The target was an ABM domain-containing protein.

Target sequence: MTTPPKPLSLYAFLRPRPERADEVRRILTSFVEPTRQEEGNLQYHLHEHEDGRFFLYEVWRSQEDLDRHNALPHLRAFLDHLPEYLEGSPEGYFDTMLSPYPGSAAEGS

Starting minibinder sequence: MRKLTKEEKELIFELLDLAEEKLPDKEYKETFKALRELLNEDDGILQFIALSQFYALFKKTIEPEKAEKLLGEILEDMGKDYFQ

Predicted structure:
């Protein structure tokens, strides 16, 4: 699949084990600003859903930038221990953004 | 993953204080709070996640030279057997 300059959007739901929910919240919260400072990150929004899941909405400049993000040591460490933190697997979707927000993210990337 | 020593934590918290003073925006406050809480966990994996996130933020926004090297050395030592 070719990934020319169009941004990637993705949705991820994470259901924490009830006894680990506070730790997962702290981990995910700690990712927010460092991730937003990554060159290829265009959007990074953490939400907590009423059923206890965490929801991440992310937009990346390219698949390559997202792959680089996922290879970071802290991401690797967290993902390696995912079964200790979550019930089941993360639920994630890649989607085509039909209505990109204008500004720095879409321009001349 | 090994835990941070008391001396390493003291240094890291001093750098966090400096970083937070230089980055007073509301958006950073929740991240810094989460980083401090994770660093205080008695768990080397959680400490590593927090320190690595702080290092990435510090390197891009504050003082890349002297403190960056020291933080990087701590992270490298913590992860040396884990990532091989």
């Amino acid at each position: 699949m070719t990934t020319p300059p169009k941004p990637l959007s993705l949705y991820a739901f994470l259901r924490p084990r009830p006894e680990r929910a506070d730790e997962v919240r702290r981990i995910l919260t700690s990712f927010v600003e460092p991730t937003r400072q990554e060159e290829g990150n265009l959007q990074y929004h953490l939400h907590e859903h009423e059923d206890g899941r965490f929801f991440l909405y992310e937009v990346w400049r390219s698949q390559e930038d997202l792959d680089r993000h996922n290879a970071l040591p802290h991401l690797r460490a967290f993902l390696d221990h995912l079964p200790e933190y979550l019930e089941g697997s993360p639920e994630g979707y890649f989607d085509t953004m039909l209505s990109p927000y204008p500004g720095s993210a879409a321009e001349g990337s | 993953m090994r835990k941070l020593t008391k001396e390493e934590k003291e240094l890291i918290f001093e750098l966090l204080d400096l970083a937070e003073e230089k980055l007073p925006d509301k958006e950073y406050k929740e991240t810094f709070k989460a980083l401090r809480e994770l660093l205080n966990e008695d768990d080397g994996i959680l400490q590593f996640i927090a320190l690595s996130q702080f290092y990435a933020l510090f390197k891009k926004t504050i003082e890349p030279e002297k403190a960056e090297k020291l933080l990087g050395e701590i992270l490298e030592d913590m992860g040396k057997d884990y990532f091989q």

All structures and binding outcomes described here were computed rather than measured.

The first variant, I45L/I49R, altered the binder's third helix, where I45 lay against target H81 and I49 against target F78. Were the binder to take on both replacements, the predicted result was a large loss of binding. No reliable complex emerged, but burying an arginine near an aromatic side chain may have been costly.

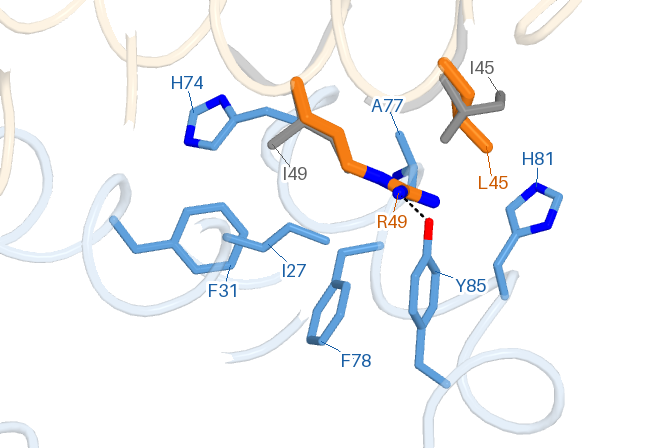
Binder I45L/I49R near target F78 and H81, with old side chains in gray, new ones in orange and target residues in blue. Dashes in these pictures mark polar contacts in a single prediction; the discussion ignores those that don't recur across predictions.

In L38K/F48Y, the original leucine in helix 2 touched target R26 and I27, and the phenylalanine in helix 3 touched target P73 and A77. With this pair present, the binder's hold was expected to loosen sharply. The new contacts were uncertain. Lysine may have been repelled by target R26, although the added hydroxyl could also have mattered.

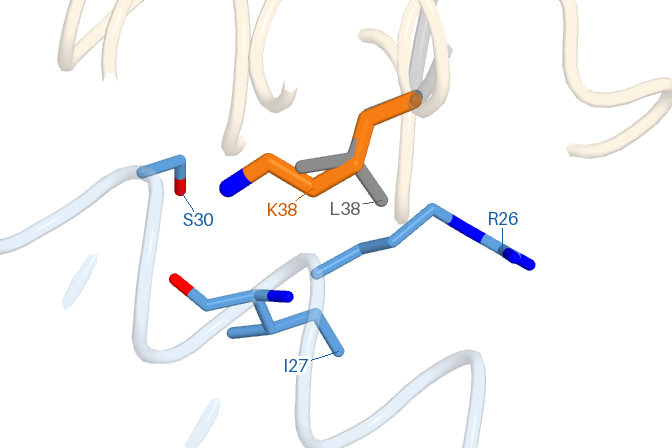
Binder L38K, laid onto the earlier design's pose, beside target R26, I27 and S30.

L46M/F48L changed two residues of helix 3: L46, which met target I27, and F48, which rested on target P73 and A77. Introducing the pair lowered predicted affinity. The binder could not be placed reliably, though a leucine would plausibly cover less of this surface than a ring.

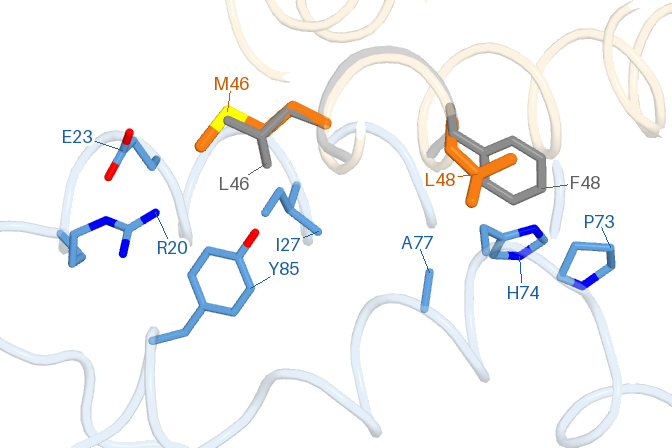
Binder L46M/F48L with target I27, P73 and A77.

T31W/Q53F replaced a helix 2 threonine touching target S30, E33 and P34, and a helix 3 glutamine. The latter lay against target F31, P34 and H74 and hydrogen-bonded to H74 and the S30 backbone. Benchmarked against the current lead, still the starting design, the variant ranked lower for predicted binding. Its geometry was unresolved, and either aromatic group could have crowded the interface.

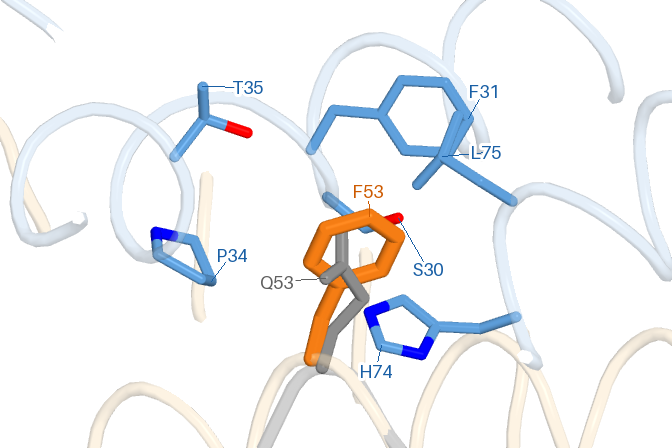
Binder Q53F among target S30, F31, P34 and H74.

E27N removed a charge from a helix 2 residue that only grazed target E33. The computed binding outcome was a wash, and the replacement was not kept. Asparagine made the same marginal contact, suggesting that this position contributed little.

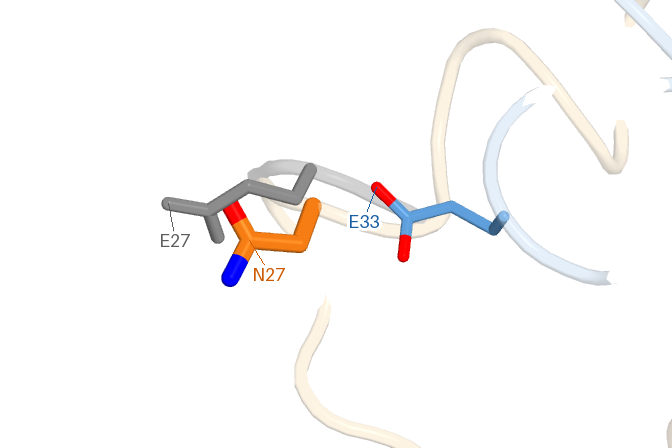
Binder E27N beside target E33.

L46M was then tested alone, at the leucine that touched target I27. Were the binder to adopt it, essentially no change in binding was predicted, so the current lead stood. Methionine reached target E23 and Y85 instead. Binder I49 picked up target I27, binder Q53 settled against target S30, and binder E37 formed a salt bridge with target R26. This tolerance pointed to F48L as the likelier liability in L46M/F48L.

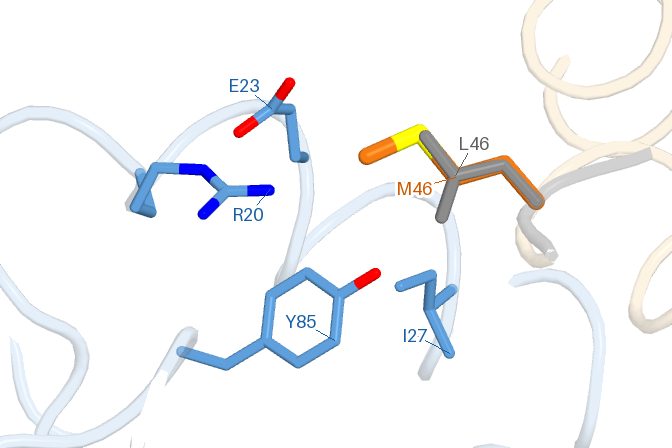
Binder L46M with target E23, I27 and Y85.

Y28N/Y82D exchanged two tyrosines. Y28 in helix 2 rested on target E33 and hydrogen-bonded to target Q37, while Y82 in the terminal loop hydrogen-bonded to target D80 and H81. With both replacements present, the modelled hold loosened. No dependable structure resulted, but the shorter side chains may have fallen short of their partners, and aspartate may have repelled target D80.

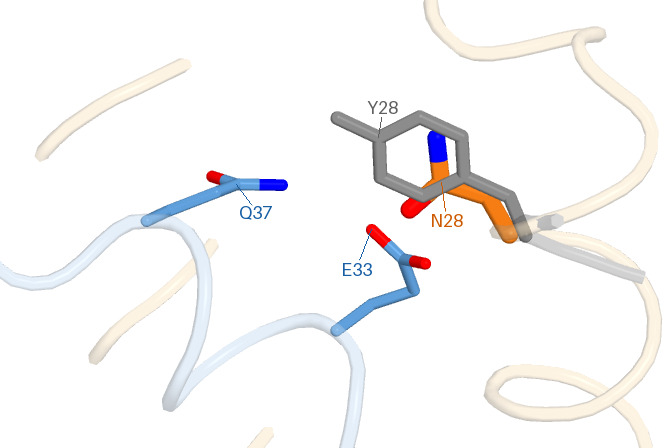
Binder Y28N near target E33 and Q37.

Q53W/Y82Q altered the glutamine facing target S30, F31, P34 and H74, and the tyrosine bonded to target D80 and H81. Introducing them greatly lowered predicted affinity. The binding mode was uncertain. Tryptophan was plausibly too large for the site, though its effect was not separated from the loss of the tyrosine.

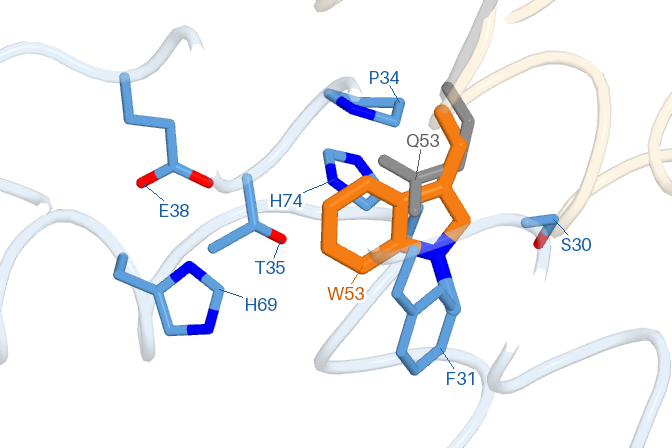
Binder Q53W among target S30, F31, P34 and H74.

Y28R/Q53M changed the same glutamine along with the tyrosine that engaged target E33 and Q37. Against the current lead, this variant ranked lower for computed binding. It had no well-defined placement. Methionine would retain glutamine's bulk without its hydrogen bonds, and arginine may have been a poor substitute for the aromatic ring.

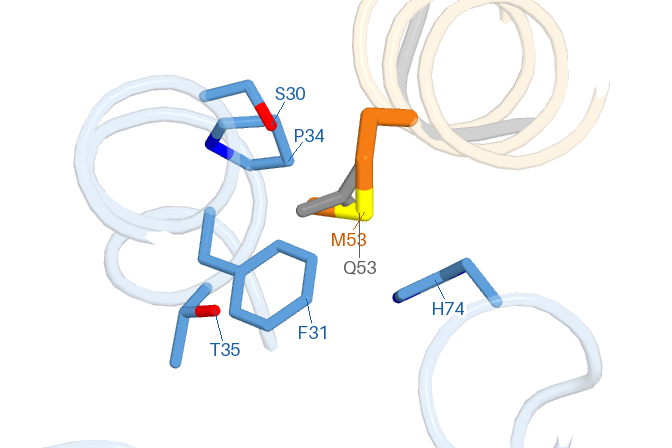
Binder Q53M with target S30, F31, P34 and H74.

E37D/F48L shortened a helix 2 glutamate lying along target R26 and removed the ring over target P73 and A77. The predicted outcome was a loss of binding. Contacts could not be assigned, but a second decline involving F48L was consistent with a preference for phenylalanine there.

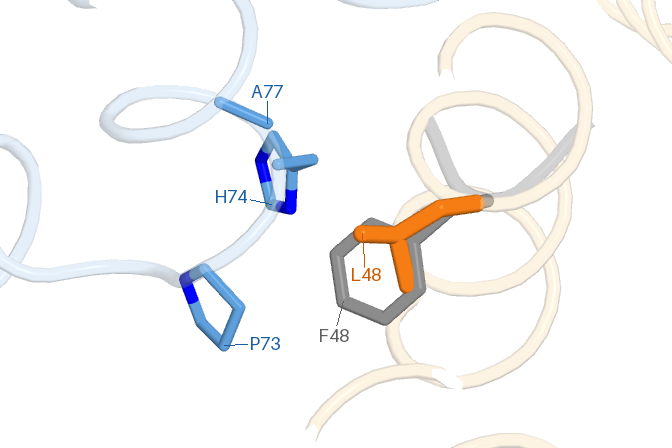
Binder F48L beside target P73, H74 and A77.

Y28K/I49N replaced the tyrosine contacting target E33 and Q37 and the isoleucine contacting target F78. Were the binder to carry both, weaker binding was expected. Without a trustworthy complex, the cost could not be divided between them, although each removed nonpolar surface.

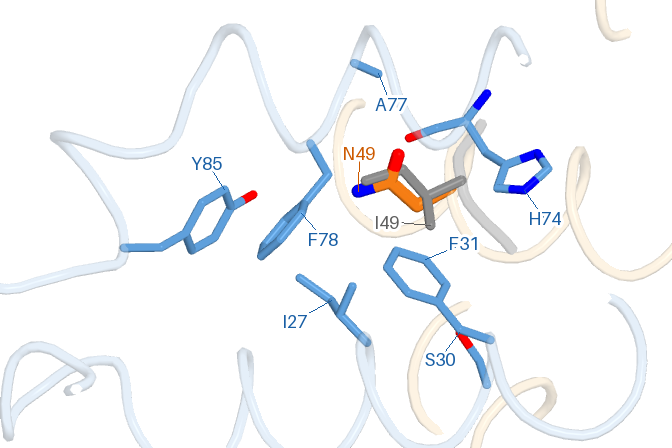
Binder I49N near target I27, F31, A77 and F78.

Y28T/I45Y again replaced the partner of target E33 and Q37, this time with the isoleucine next to target H81. With these present, the binder's hold was predicted to loosen. The arrangement remained unclear, but every pair that removed binder Y28 had fared worse, suggesting that its ring or hydroxyl was useful.

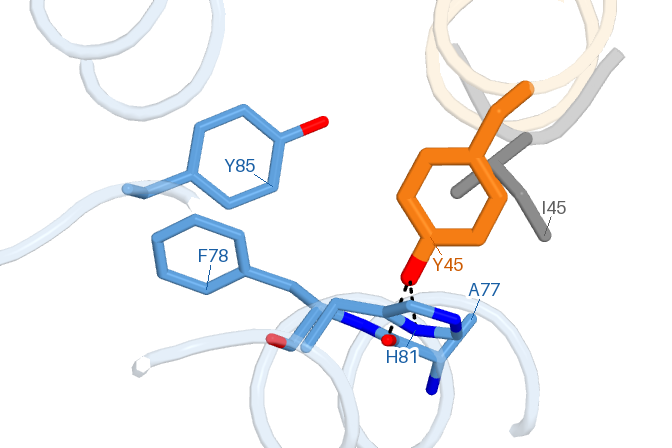
Binder I45Y with target A77, F78, H81 and Y85.

Q53A trimmed the glutamine that touched target F31 and P34 and hydrogen-bonded to target H74 and the S30 backbone. Introducing it greatly raised predicted affinity, and the variant became the current lead. Alanine retained contact only with target H74, while binder I49 gained contacts with target I27, F31 and A77. The small side chain probably let helix 3 seat more closely, repaying the lost hydrogen bonds with nonpolar packing. This also fitted the poor showing of variants with phenylalanine, tryptophan or methionine here.

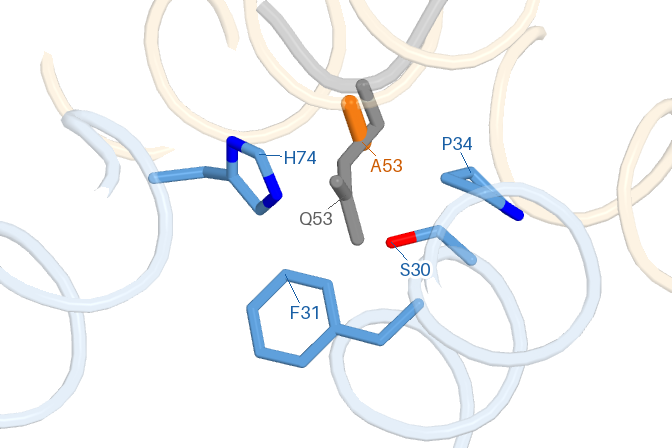
Binder Q53A among target S30, F31, P34 and H74.

L35P replaced a helix 2 leucine that lay against target S30. Benchmarked against the current lead, the variant ranked far lower for predicted binding. Proline scarcely reached that serine. Binder Y28 lost its hydrogen bond to target Q37, and binder T31 lost its bond to the target T29 backbone and its contact with S30, although binder F83 gained target A77. Lacking a backbone amide hydrogen, proline likely distorted the helix.

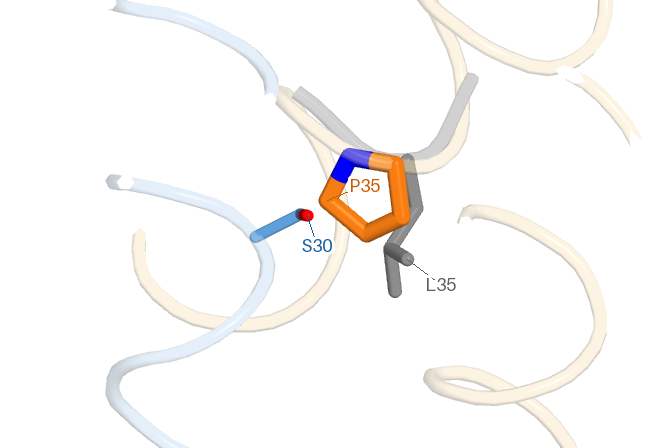
Binder L35P beside target S30.

I49N/F83L changed the isoleucine now surrounded by target I27, F31, A77 and F78, and a terminal-loop phenylalanine touching target P73 and R76. The computed binding outcome was a gain, and both replacements were carried forward. Asparagine only brushed its surroundings, and leucine kept contact with target P73. Binder T31 gained a hydrogen bond to the target E33 backbone, and binder L46 and A53 reached target E23 and F31, respectively. Hydrogen bonds from binder S52 to target H74 and from binder Y82 to target H81 disappeared. These mixed changes did not readily explain the gain.

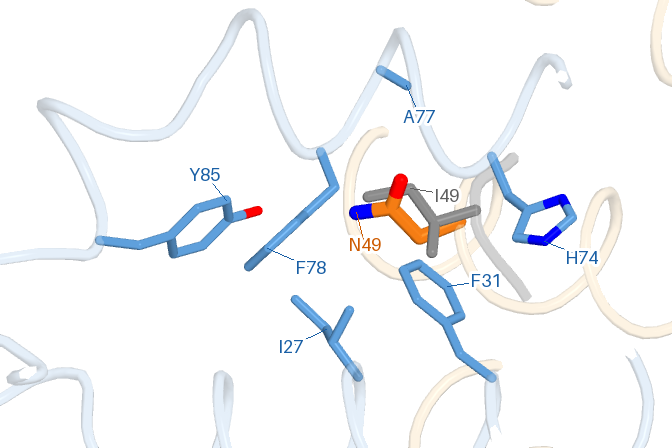
Binder I49N among target I27, F31, H74, A77, F78 and Y85.

L15I/L83F altered a helix 1 residue with no persistent target contact and restored phenylalanine where leucine touched target P73. Were the binder to take on this pair, a large loss of binding was predicted. Binder I15 remained off the interface, while F83 touched target P73 and R76. Binder S52 regained its bonds to target H74, and binder Y82 traded target P73 for H81. However, hydrogen bonds from the binder D81 backbone to target R76 and from binder T31 to the target E33 backbone were lost. The larger ring may have displaced the loop, though an effect of L15I on the fold could not be excluded.

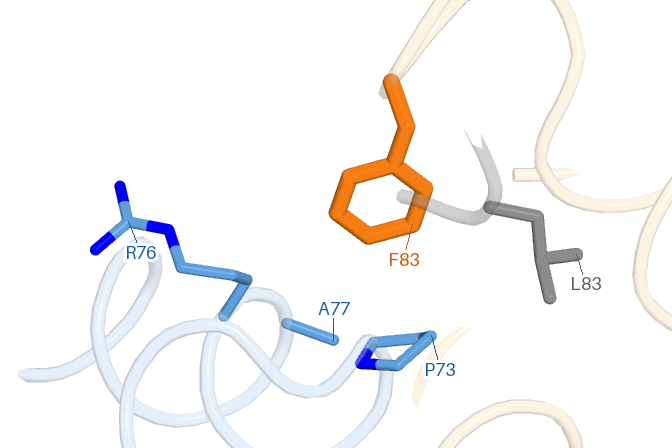
Binder L83F near target P73, R76 and A77, with the old binder laid onto the new pose.

T31N/L57Q replaced the threonine that touched target S30 and hydrogen-bonded to the backbone of target T29 and E33, plus a helix 3 leucine resting on target P34. With both present, the modelled hold loosened markedly. No reliable placement was found. Asparagine may have failed to match threonine's bonding geometry, and polar glutamine may have suited the proline ring poorly.

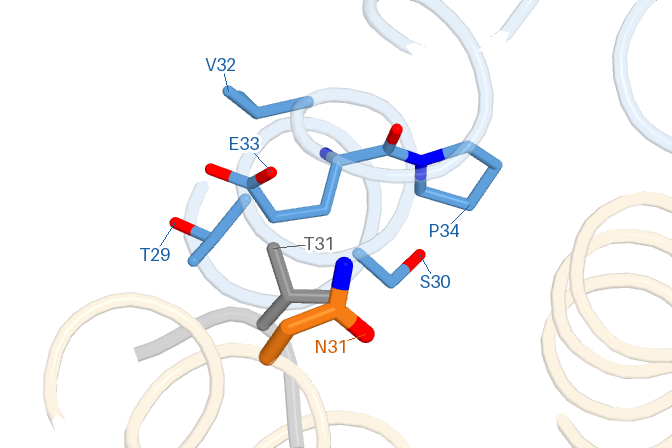
Binder T31N with target T29, S30, E33 and P34.

N49I/T61V reverted the asparagine that skimmed the patch around target F31 and F78, and replaced a helix 3 threonine touching target Q37. Introducing the pair greatly raised predicted affinity, making this the current lead. Isoleucine again nestled against target I27, F31, A77 and F78, binder S52 recovered a hydrogen bond to the target H74 backbone, and valine made no lasting target contact. Refilling the hydrophobic patch was a plausible cause, although neither replacement was tested alone.

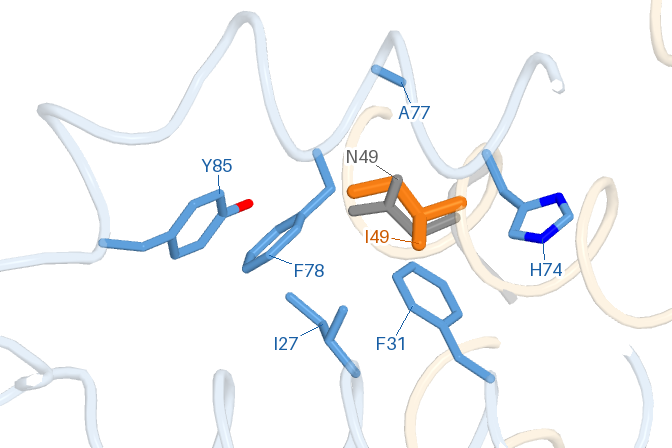
Binder N49I among target I27, F31, A77 and F78.

D43L replaced an aspartate in the loop before helix 3 that lightly touched target R20. Against the current lead, the variant ranked lower for predicted binding. Leucine found no steady partner, even as binder S52 gained a bond to the target H74 side chain and binder L57 reached target Q37. Aspartate may have stabilized the loop or offered a weak attraction to the arginine.

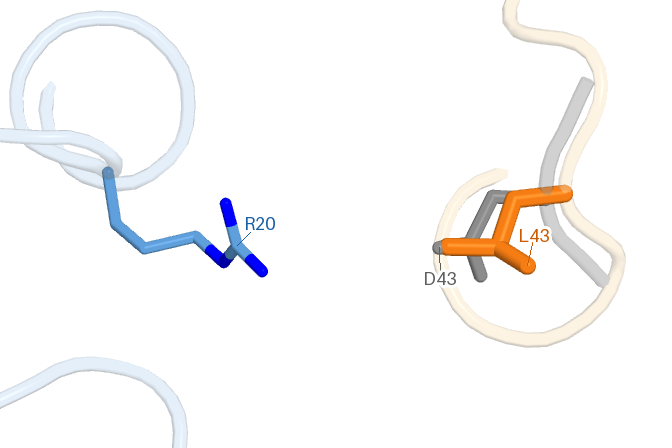
Binder D43L near target R20.

The best design overall carried Q53A/T61V/F83L and ranked far above the start for predicted binding, with a confidently modelled interface.

Final sequence: MRKLTKEEKELIFELLDLAEEKLPDKEYKETFKALRELLNEDDGILQFIALSAFYALFKKVIEPEKAEKLLGEILEDMGKDYLQ

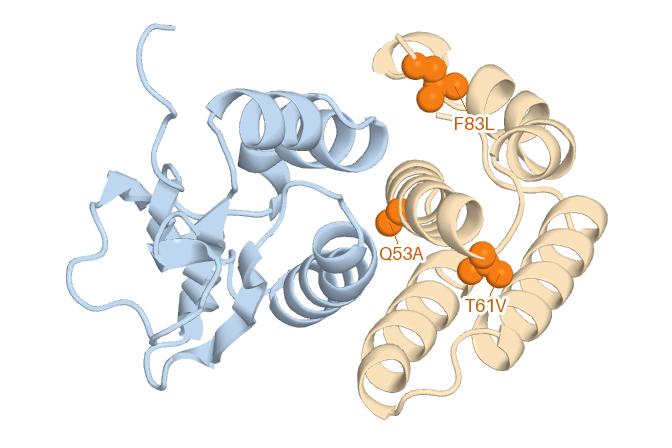
The final complex, with the target in pale blue, the binder in pale orange and side chains that differ from the start as orange spheres.

The predictions favored a binder with a closely seated, largely nonpolar third helix. This meant a small alanine at position 53 against target F31 and H74, and isoleucine at 49 among target I27, F31, A77 and F78. Binder F48, I45, L46 and L57 extended this face, with methionine tolerated at 46, and binder S52 bonded to the target H74 backbone. Along helix 2, the favored design kept Y28 and T31 for hydrogen bonding and L35 and L38 for packing, while binder E37 and E41 formed salt bridges with target R26. In the terminal loop, it paired Y82 with target R76 and D80 and placed leucine at 83 against target P73.

The predictions disfavored proline at binder position 35 and leucine at 43. On the less direct evidence of paired replacements, they also argued against bulk at 53, positive charge at 38 or 49, phenylalanine at 83, and removal of binder Y28, T31, F48 or Y82.